# Shaping a nanobody against chorismate mutase

The target is chorismate mutase from Thermotogae, possibly a single domain of it: MIAIRGATSVDKNEKEEIMKKSIELFEQIQKQNYINSITSIIVSVTKDITAYNPATAIRYEENLINTPLMCVQEAEMDNSPKGIIRVLIHCDSATQKHVYLHRAKELRPDLEDFNV

The starting binder is a nanobody of 125 residues: QVQLVESGGGSVQAGGSLRLSCAASGSIFRLGAMGWFRQAPGKEREGVAALIVKSGDTYYADSVKGRFTVSLDNAKNTVYLQMNSLKPEDTALYYCAARNFSKFFLLEPTLYRYWGQGTQVTVSA

Computed backbone of the complex, before any changes:
Amino acid sequence: MIAIRGATSVDKNEKEEIMKKSIELFEQIQKQNYINSITSIIVSVTKDITAYNPATAIRYEENLINTPLMCVQEAEMDNSPKGIIRVLIHCDSATQKHVYLHRAKELRPDLEDFNV
Amino acid sequence: QVQLVESGGGSVQAGGSLRLSCAASGSIFRLGAMGWFRQAPGKEREGVAALIVKSGDTYYADSVKGRFTVSLDNAKNTVYLQMNSLKPEDTALYYCAARNFSKFFLLEPTLYRYWGQGTQVTVSA
């Protein structure tokens, strides 16, 4: 069992933007990895993301209906970035490529191979 | 992985018809949605028509409603786009695309994982 991380950003605290970015992140993680099965998913949001639960958007993936999925609020720290959605996926996978999209690329500049 | 191969593109006069085909192969059992996208020169790629694989529900851009029909042959794993009453504005490179997500934003190109190489459709006045 391994863990795969990912993050993305939203430009607006709006349901459609949050749903679209959440689905995009999850699809990109699956595109860049050979995941055989998913055990659990933890999603975090920054405090300013309130209009929609990213975990709800991800749960509509048909092969996740029975997968444990939890959304938490990210710890608020001074100078924390705004509009960030993160995921942590516990899985059986042949690969472990972490995926950072949009403004979230600034969180891991050392992961050049995972920039989209 | 999933491979998508388009065919059926070509040139036609305005008012004419074309039928595009897209054969899917590989690890296709997880596909939730398939659809057609197009890109005209100097424009962004846009959704044209898509369907949900399991339910067969279809979705169309407003600009093609009533003229285009998307359909799926499950036995052949092939999605079709029947294009009738073609207009010069329909001239574009047409792509087949697929993804695992079945619901929401069916015509949003950034949410599709697998893409074909495209087939050109040209409609002359």
């Amino acid at each position: 069992m391994i863990a795969i991380r990912g993050a993305t950003s939203v430009d607006k605290n709006e349901k459609e933007e949050i749903m679209k970015k959440s689905i995009e992140l999850f699809e990109q993680i699956q595109k860049q990895n050979y995941i055989n099965s998913i055990t659990s998913i933890i999603v975090s949001v920054t405090k300013d993301i309130t209009a929609y639960n990213p975990a709800t958007a991800i749960r509509y993936e048909e092969n996740l209906i029975n997968t444990p999925l939890m959304c938490v609020q990210e710890a608020e720290m001074d100078n924390s970035p705004k509009g960030i959605i993160r995921v942590l996926i516990h899985c059986d996978s042949a690969t472990q490529k972490h995926v950072y999209l949009h403004r979230a690329k600034e969180l891991r500049p050392d992961l050049e191979d995972f920039n989209v | 992985q999933v491979q998508l191969v388009e065919s059926g593109g070509g040139s036609v006069q305005a008012g004419g018809s074309l039928r595009l085909s897209c054969a899917a192969s590989g690890s296709i059992f997880r596909l939730g949605a398939m659809g057609w996208f197009r890109q005209a020169p100097g424009k962004e790629r846009e959704g044209v028509a898509a369907l949900i694989v399991k339910s067969g529900d279809t979705y169309y851009a407003d600009s093609v409603k009533g003229r285009f029909t998307v359909s799926l042959d499950n036995a052949k794993n092939t999605v079709y786009l029947q294009m009738n009453s073609l207009k010069p504005e329909d001239t574009a490179l047409y792509y087949c695309a697929a993804r695992n997500f079945s619901k929401f934003f069916l015509l949003e190109p950034t949410l599709y994982r697998y893409w074909g190489q495209g087939t050109q459709v040209t409609v002359s006045a």

The site comprises two helical regions of the target, from Glu16 to Lys31 and at Thr56 and Ala57, with nearby loops bearing Asn33, Tyr34 and Tyr60 to Glu62. Numbering is sequential along each chain. Mutations are always in the binder, and each variant is built on the template, the best design so far. All structures and binding effects here are computed, and none is measured.

## 1. Position 111

The first variant changes leucine 111, in CDR3, to threonine. The starting design has no reliable pose, so the leucine's partners are unknown. When the mutation is modeled, the complex is destabilized. The variant also lacks a dependable pose, leaving no contacts to explain the result.

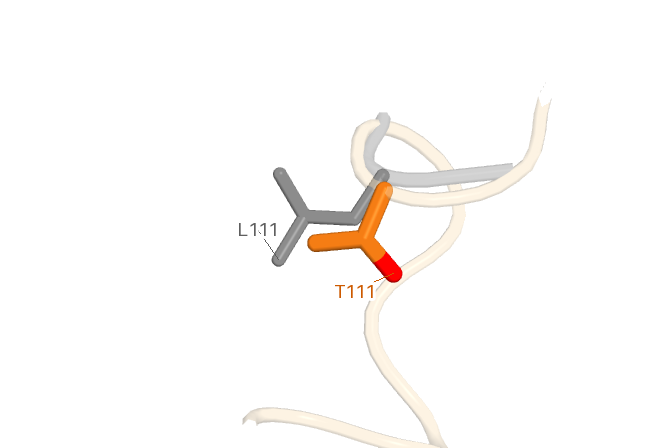
Leucine 111 (gray) to threonine (orange), with the old binder laid onto the new pose and no target residue (blue in other close-ups) near enough to draw. Here and below, any dashes link polar atoms that lie close in one sampled model; the discussion ignores those that don't recur across predictions.

## 2. Position 113

Arginine 113 in CDR3, likewise without assignable contacts, goes to alanine. For predicted binding, this is highly beneficial, and the variant becomes the template. A defined pose emerges, with Ala113 resting against target Lys31 and hydrogen-bonding to it through the backbone. Arginine's positive charge may have been unwelcome beside that lysine.

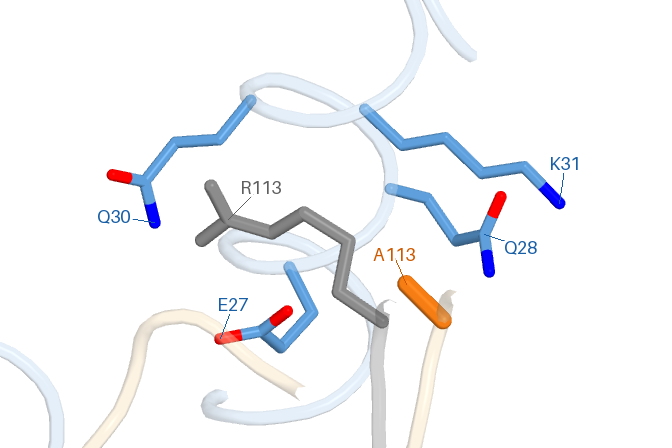
Arginine 113 to alanine, with target Glu27, Gln28, Gln30 and Lys31.

## 3. Position 113

Alanine 113, the new partner of target Lys31, goes to aspartate. This leaves the binder's predicted hold much looser, and the pose becomes uncertain. Opposite charge alone is evidently insufficient: a carboxylate may be costly to shield from water, or repelled by target Glu27.

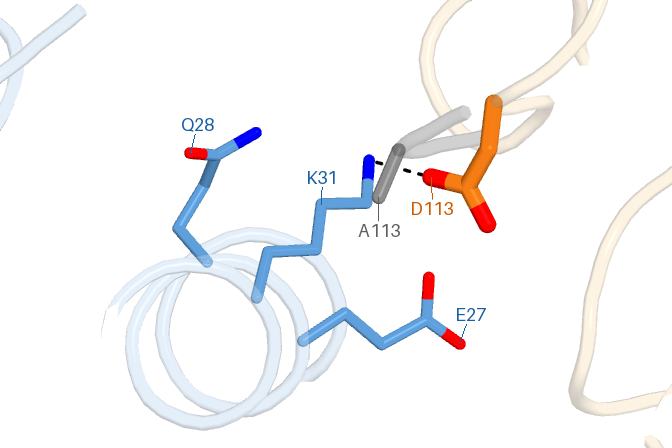
Alanine 113 to aspartate, with target Glu27, Gln28 and Lys31.

## 4. Position 111

Leucine 111, which now lies against target Lys20, Ile23 and Glu24, goes to phenylalanine. The modeled complex is strongly destabilized and has no reliable pose. Both side chains are hydrophobic, so the rigid ring probably fits this helix surface less well.

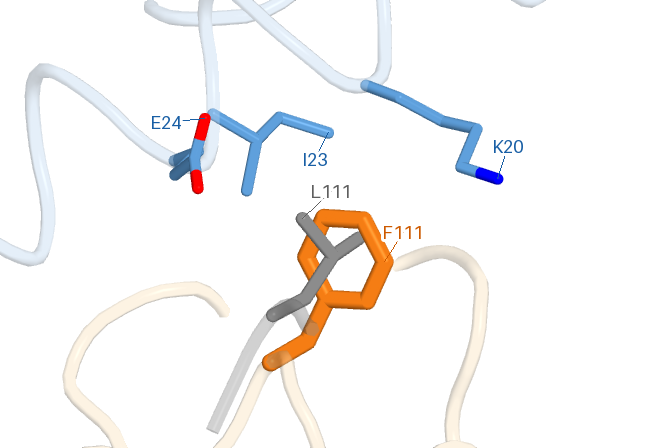
Leucine 111 to phenylalanine, with target Lys20, Ile23 and Glu24.

## 5. Position 105

Phenylalanine 105 in CDR3, which covers target Glu16, Met19, Lys20 and Ile23, goes to valine. For predicted binding, this is very harmful, and no clear docking remains. Valine is probably too short to span a patch formed by hydrophobic residues and the carbon stems of charged ones.

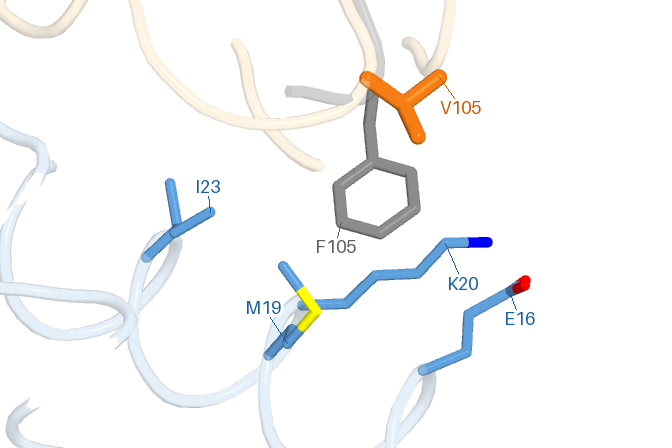
Phenylalanine 105 to valine, laid onto the earlier pose, with target Glu16, Met19, Lys20 and Ile23.

## 6. Position 111

Leucine 111, on target Lys20, Ile23 and Glu24, goes to tyrosine. The predicted hold is much looser and the orientation unresolved. A hydroxyl that might reach the charged neighbors apparently cannot compensate for the ring's shape.

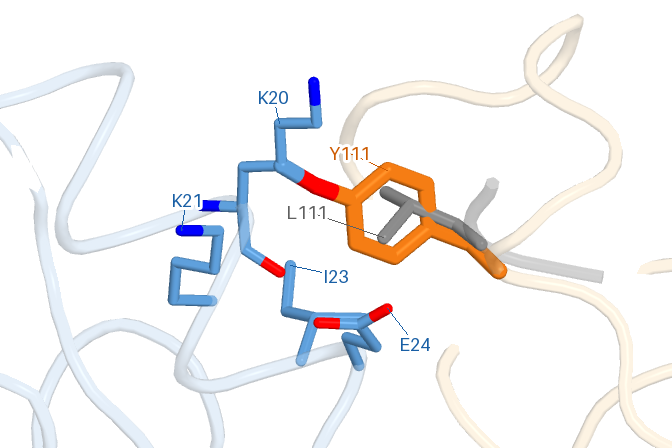
Leucine 111 to tyrosine, with target Lys20, Lys21, Ile23 and Glu24.

## 7. Position 111

Leucine 111, with the same three partners, goes to histidine. In the model, the complex is greatly destabilized and loses its defined pose. This ring is smaller but still flat, and its polarity probably suits target Ile23 poorly.

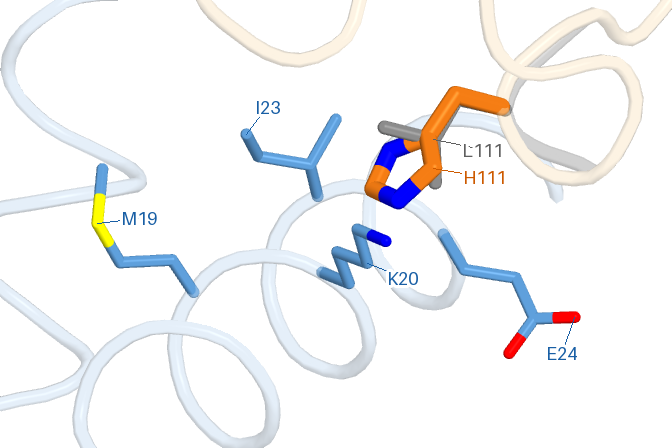
Leucine 111 to histidine, laid onto the earlier pose, with target Met19, Lys20, Ile23 and Glu24.

## 8. Position 105

Phenylalanine 105, spanning target Glu16, Met19, Lys20 and Ile23, goes to lysine. The computed effect on binding is severely harmful, with no trustworthy pose. Lysine could in principle pair with Glu16, but it offers no broad nonpolar face and brings positive charge near Lys20.

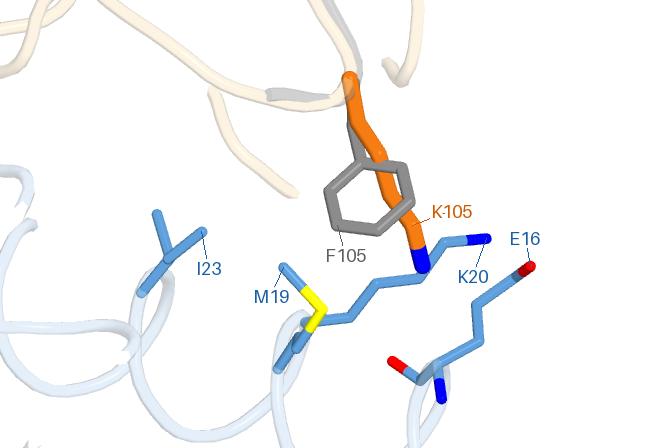
Phenylalanine 105 to lysine, laid onto the earlier pose, with target Glu16, Met19, Lys20 and Ile23.

## 9. Positions 105, 111 and 114

This variant combines three CDR3 mutations: phenylalanine 105 to glycine, leucine 111 to valine and tyrosine 114 to histidine. The first two residues cover the target helix around Ile23, while the tyrosine meets Lys31. The predicted hold is far looser, and the pose dissolves. Lost packing surface is a plausible cause, though the blame cannot be divided.

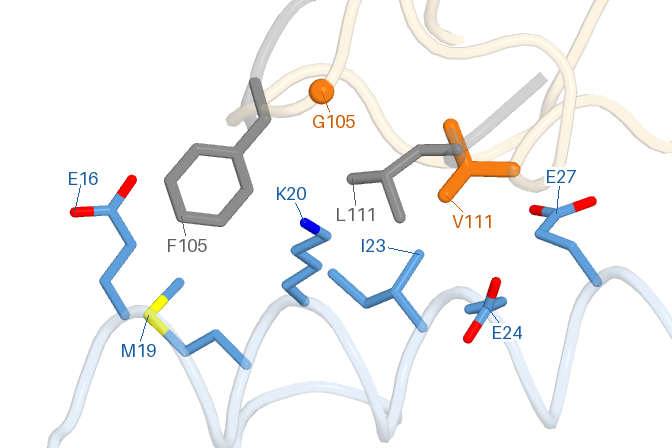
Phenylalanine 105 to glycine and leucine 111 to valine, with target Glu16, Met19, Lys20, Ile23, Glu24 and Glu27.

## 10. Position 105

Phenylalanine 105, again on target Glu16, Met19, Lys20 and Ile23, goes to leucine. When this is modeled, the complex is destabilized but keeps a pose. Leucine only grazes Glu16 and Lys20, while binder Phe104 and Glu108 gain contact with Lys20. Hydrophobicity seems insufficient without the ring's reach to Met19 and Ile23.

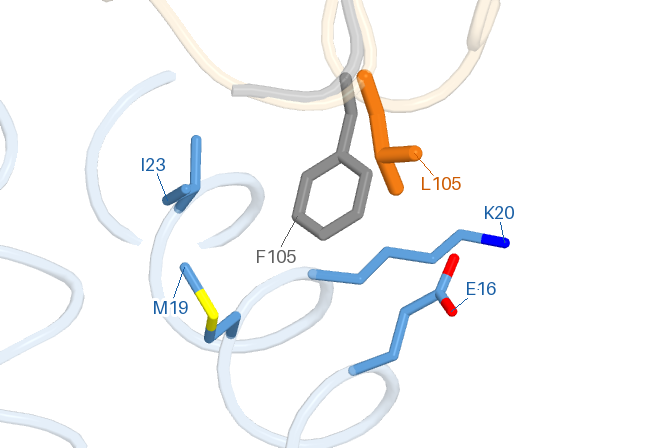
Phenylalanine 105 to leucine, with target Glu16, Met19, Lys20 and Ile23.

## 11. Positions 30, 101 and 104

The mutations are arginine 30 to valine, phenylalanine 101 to tyrosine and phenylalanine 104 to methionine. Arg30, in CDR1, hydrogen-bonds to the backbone of target Ile35. In CDR3, Phe101 touches target Ile23, Glu27, Ile58 and Glu61, and Phe104 touches Met19, Ile23 and Tyr60.

For predicted binding, the combination is harmful. Val30 has no lasting partner, and Met104 loses Ile23. Tyr101 trades Ile58 for Tyr60 and hydrogen-bonds to the Ala57 backbone. Any of the three could be responsible.

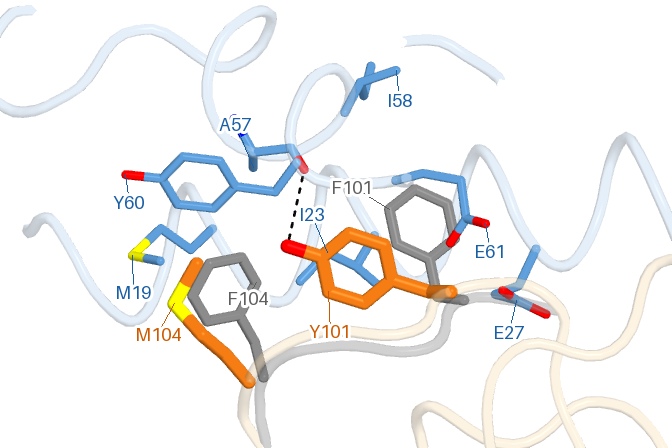
Phenylalanine 101 to tyrosine and phenylalanine 104 to methionine, with target Met19, Ile23, Glu27, Ala57, Ile58, Tyr60 and Glu61.

## 12. Position 101

Phenylalanine 101, among target Ile23, Glu27, Ile58 and Glu61, goes to valine. This leaves the predicted hold tighter, and the variant becomes the template. Valine contacts Ile23, Phe26 and Glu61, keeping the position's backbone hydrogen bond to Glu27. Binder Ser102 and Lys103 gain hydrogen bonds to Glu61, and Phe104 shifts from target Tyr60 to Ala57. The smaller side chain probably lets the loop settle closer.

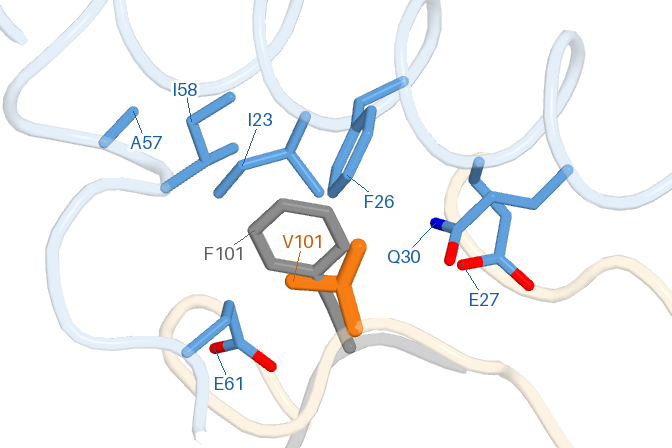
Phenylalanine 101 to valine, with target Ile23, Phe26, Glu27, Ala57, Ile58 and Glu61.

## 13. Position 108

Glutamate 108 in CDR3, which forms a salt bridge with target Lys20, goes to aspartate. The modeled complex is essentially unaffected, and the template keeps glutamate. The bridge survives, presumably because the flexible lysine accommodates a shorter partner.

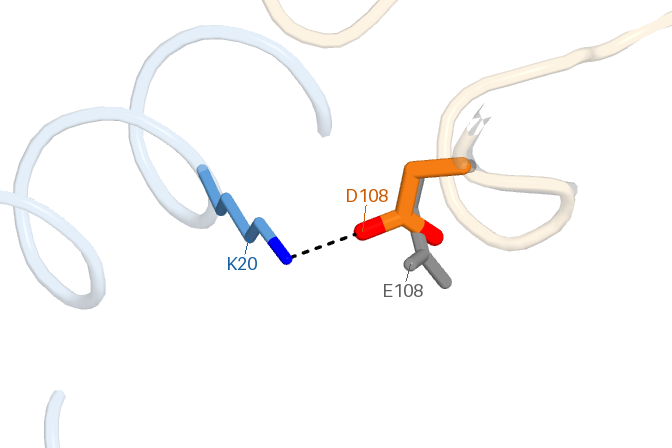
Glutamate 108 to aspartate, with target Lys20.

## 14. Positions 28, 52 and 100

This variant changes isoleucine 28 to threonine in CDR1, isoleucine 52 to asparagine in CDR2 and asparagine 100 to isoleucine in CDR3. Neither original isoleucine steadily touches the target. Asn100 lies against target Glu27 and Gln30, bonding to Glu27 through both side chain and backbone.

For predicted binding, the set is beneficial, and all three are carried forward. Ile100 keeps the packing and backbone bond, while Thr28 and Asn52 remain without steady partners. Binder Arg30 gains a hydrogen bond to the target Gln30 backbone, Val101 presses on Glu27, and Lys103 meets Tyr60. The side-chain bond at 100 appears dispensable, but no single mutation can be credited.

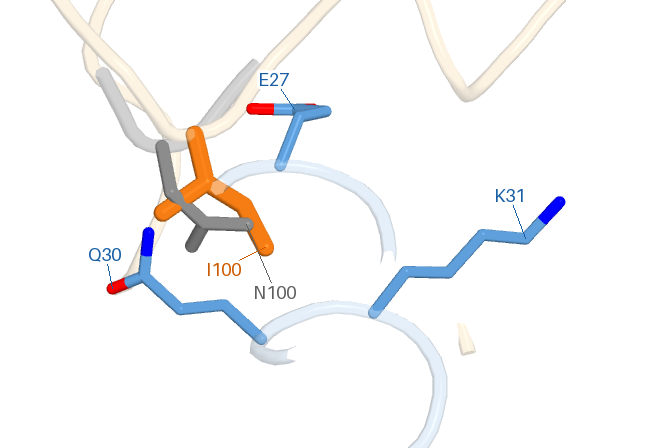
Asparagine 100 to isoleucine, with target Glu27, Gln30 and Lys31.

## 15. Position 101

Valine 101, nestled against target Ile23, Phe26, Glu27 and Glu61, goes to tyrosine. The predicted hold is much looser. Tyrosine hydrogen-bonds to the Ala57 backbone but loses Phe26, and binder Ser102 and Lys103 each lose a hydrogen bond to Glu61. As with phenylalanine, a ring here seems to displace its neighbors.

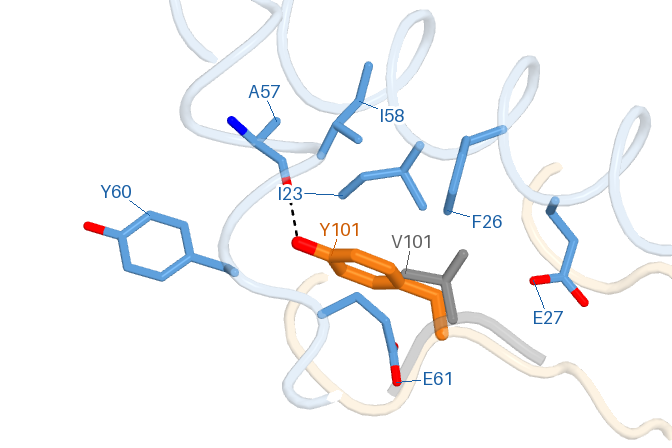
Valine 101 to tyrosine, with target Ile23, Phe26, Glu27, Ala57, Tyr60 and Glu61.

## 16. Positions 98, 104 and 105

In CDR3, alanine 98 goes to leucine, phenylalanine 104 to tryptophan and phenylalanine 105 to isoleucine. The alanine only brushes target Glu27, while both rings cover Met19 and Ile23. Modeled together, the mutations strongly destabilize the complex, and no dependable pose remains. Losing the ring at 105 may suffice, although crowding at 98 or 104 could contribute.

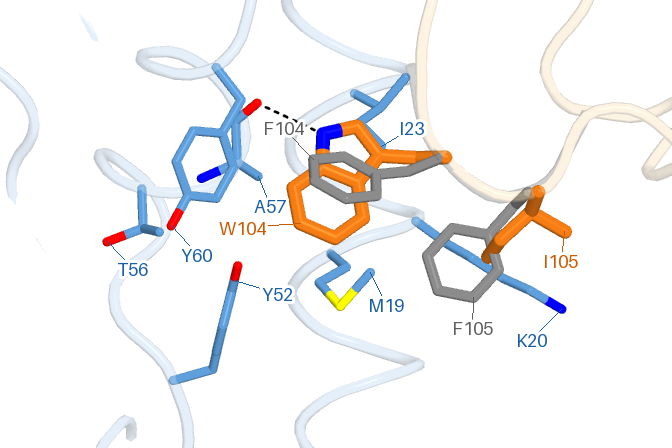
Phenylalanine 104 to tryptophan and phenylalanine 105 to isoleucine, with target Met19, Lys20, Ile23, Ala57 and Tyr60.

## 17. Position 102

Serine 102 in CDR3, whose side chain and backbone both hydrogen-bond to target Glu61, goes to arginine. For predicted binding, this is very harmful, despite new salt bridges to Glu61 and Glu62. Binder Lys103 loses its backbone bond to Glu61, and Phe104 slips from target Ala57 to Tyr60. The new charge pairs probably cannot repay the disturbed loop fit.

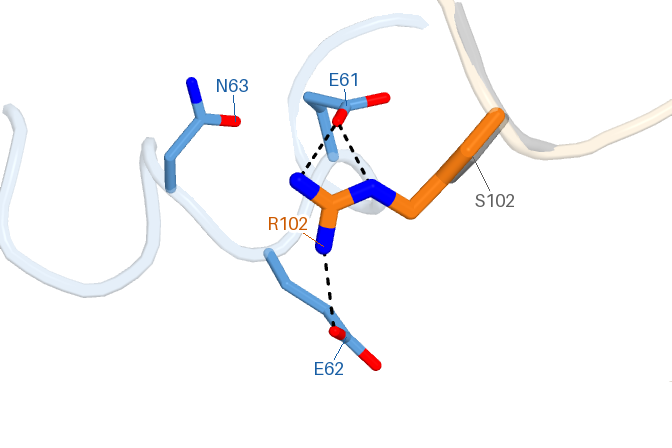
Serine 102 to arginine, with target Glu61, Glu62 and Asn63.

## 18. Positions 30, 104 and 113

The mutations are arginine 30 to histidine, phenylalanine 104 to tyrosine and alanine 113 to tyrosine. Arg30 bonds to the target Gln30 backbone, Phe104 touches Met19, Ile23 and Ala57, and Ala113 touches Glu27 and Lys31.

Together they leave the predicted hold looser. His30 exchanges its hydrogen bond for contact with target Tyr34, and Tyr104 keeps the same partners. Tyr113 reaches Gln28 but loses the backbone bond to Lys31, while binder Leu111 loses Glu24. The missing hydrogen bonds may matter, but the effects cannot be separated.

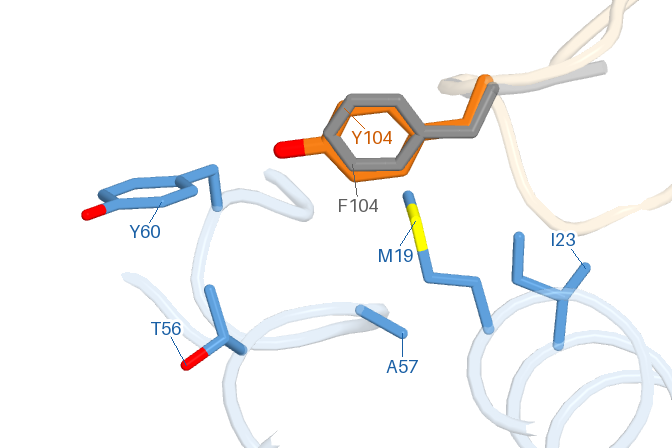
Phenylalanine 104 to tyrosine, with target Met19, Ile23, Thr56, Ala57 and Tyr60.

## The resulting design

The best design is variant 14, which carries Thr28, Asn52, Ile100, Val101 and Ala113. It has a well-defined modeled interface and is predicted to bind far better than the start.

Its sequence is: QVQLVESGGGSVQAGGSLRLSCAASGSTFRLGAMGWFRQAPGKEREGVAALNVKSGDTYYADSVKGRFTVSLDNAKNTVYLQMNSLKPEDTALYYCAARIVSKFFLLEPTLYAYWGQGTQVTVSA

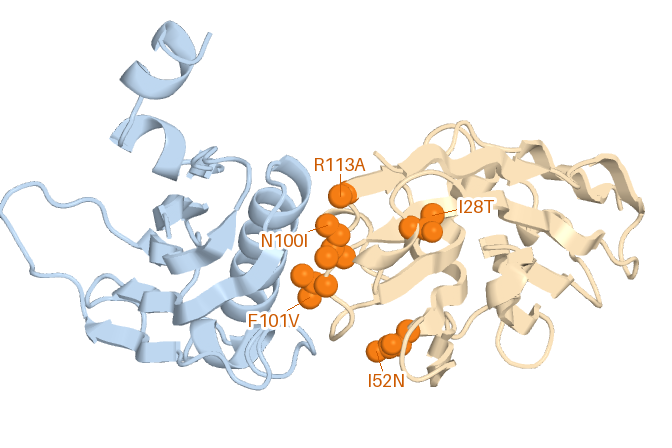
The final complex, with the target pale blue, the binder pale orange and side chains that differ from the start as orange spheres.

## What the target asks of a binder

The predictions favor an interface carried by CDR3 along the target helix from Glu16 to Lys31. Around target Met19 and Ile23, they favor phenylalanine at binder 105 and leucine at 111. Phenylalanine also serves at 104, though its replacements appear only in combinations.

Compact residues are favored elsewhere: valine at 101 against target Phe26, serine at 102 bonding to Glu61, and alanine at 113 beside Lys31. Binder Ile100 and Val101 anchor target Glu27 through their backbones, and either glutamate or aspartate at 108 pairs with Lys20. Binder Arg30, Lys103 and Tyr114 add supporting contacts.

The models disfavor rings at 101 and 111, smaller or charged replacements at 105, arginine at 102, and arginine or aspartate at 113. On this charged surface, they reward close fit and preserved backbone hydrogen bonds more than added salt bridges.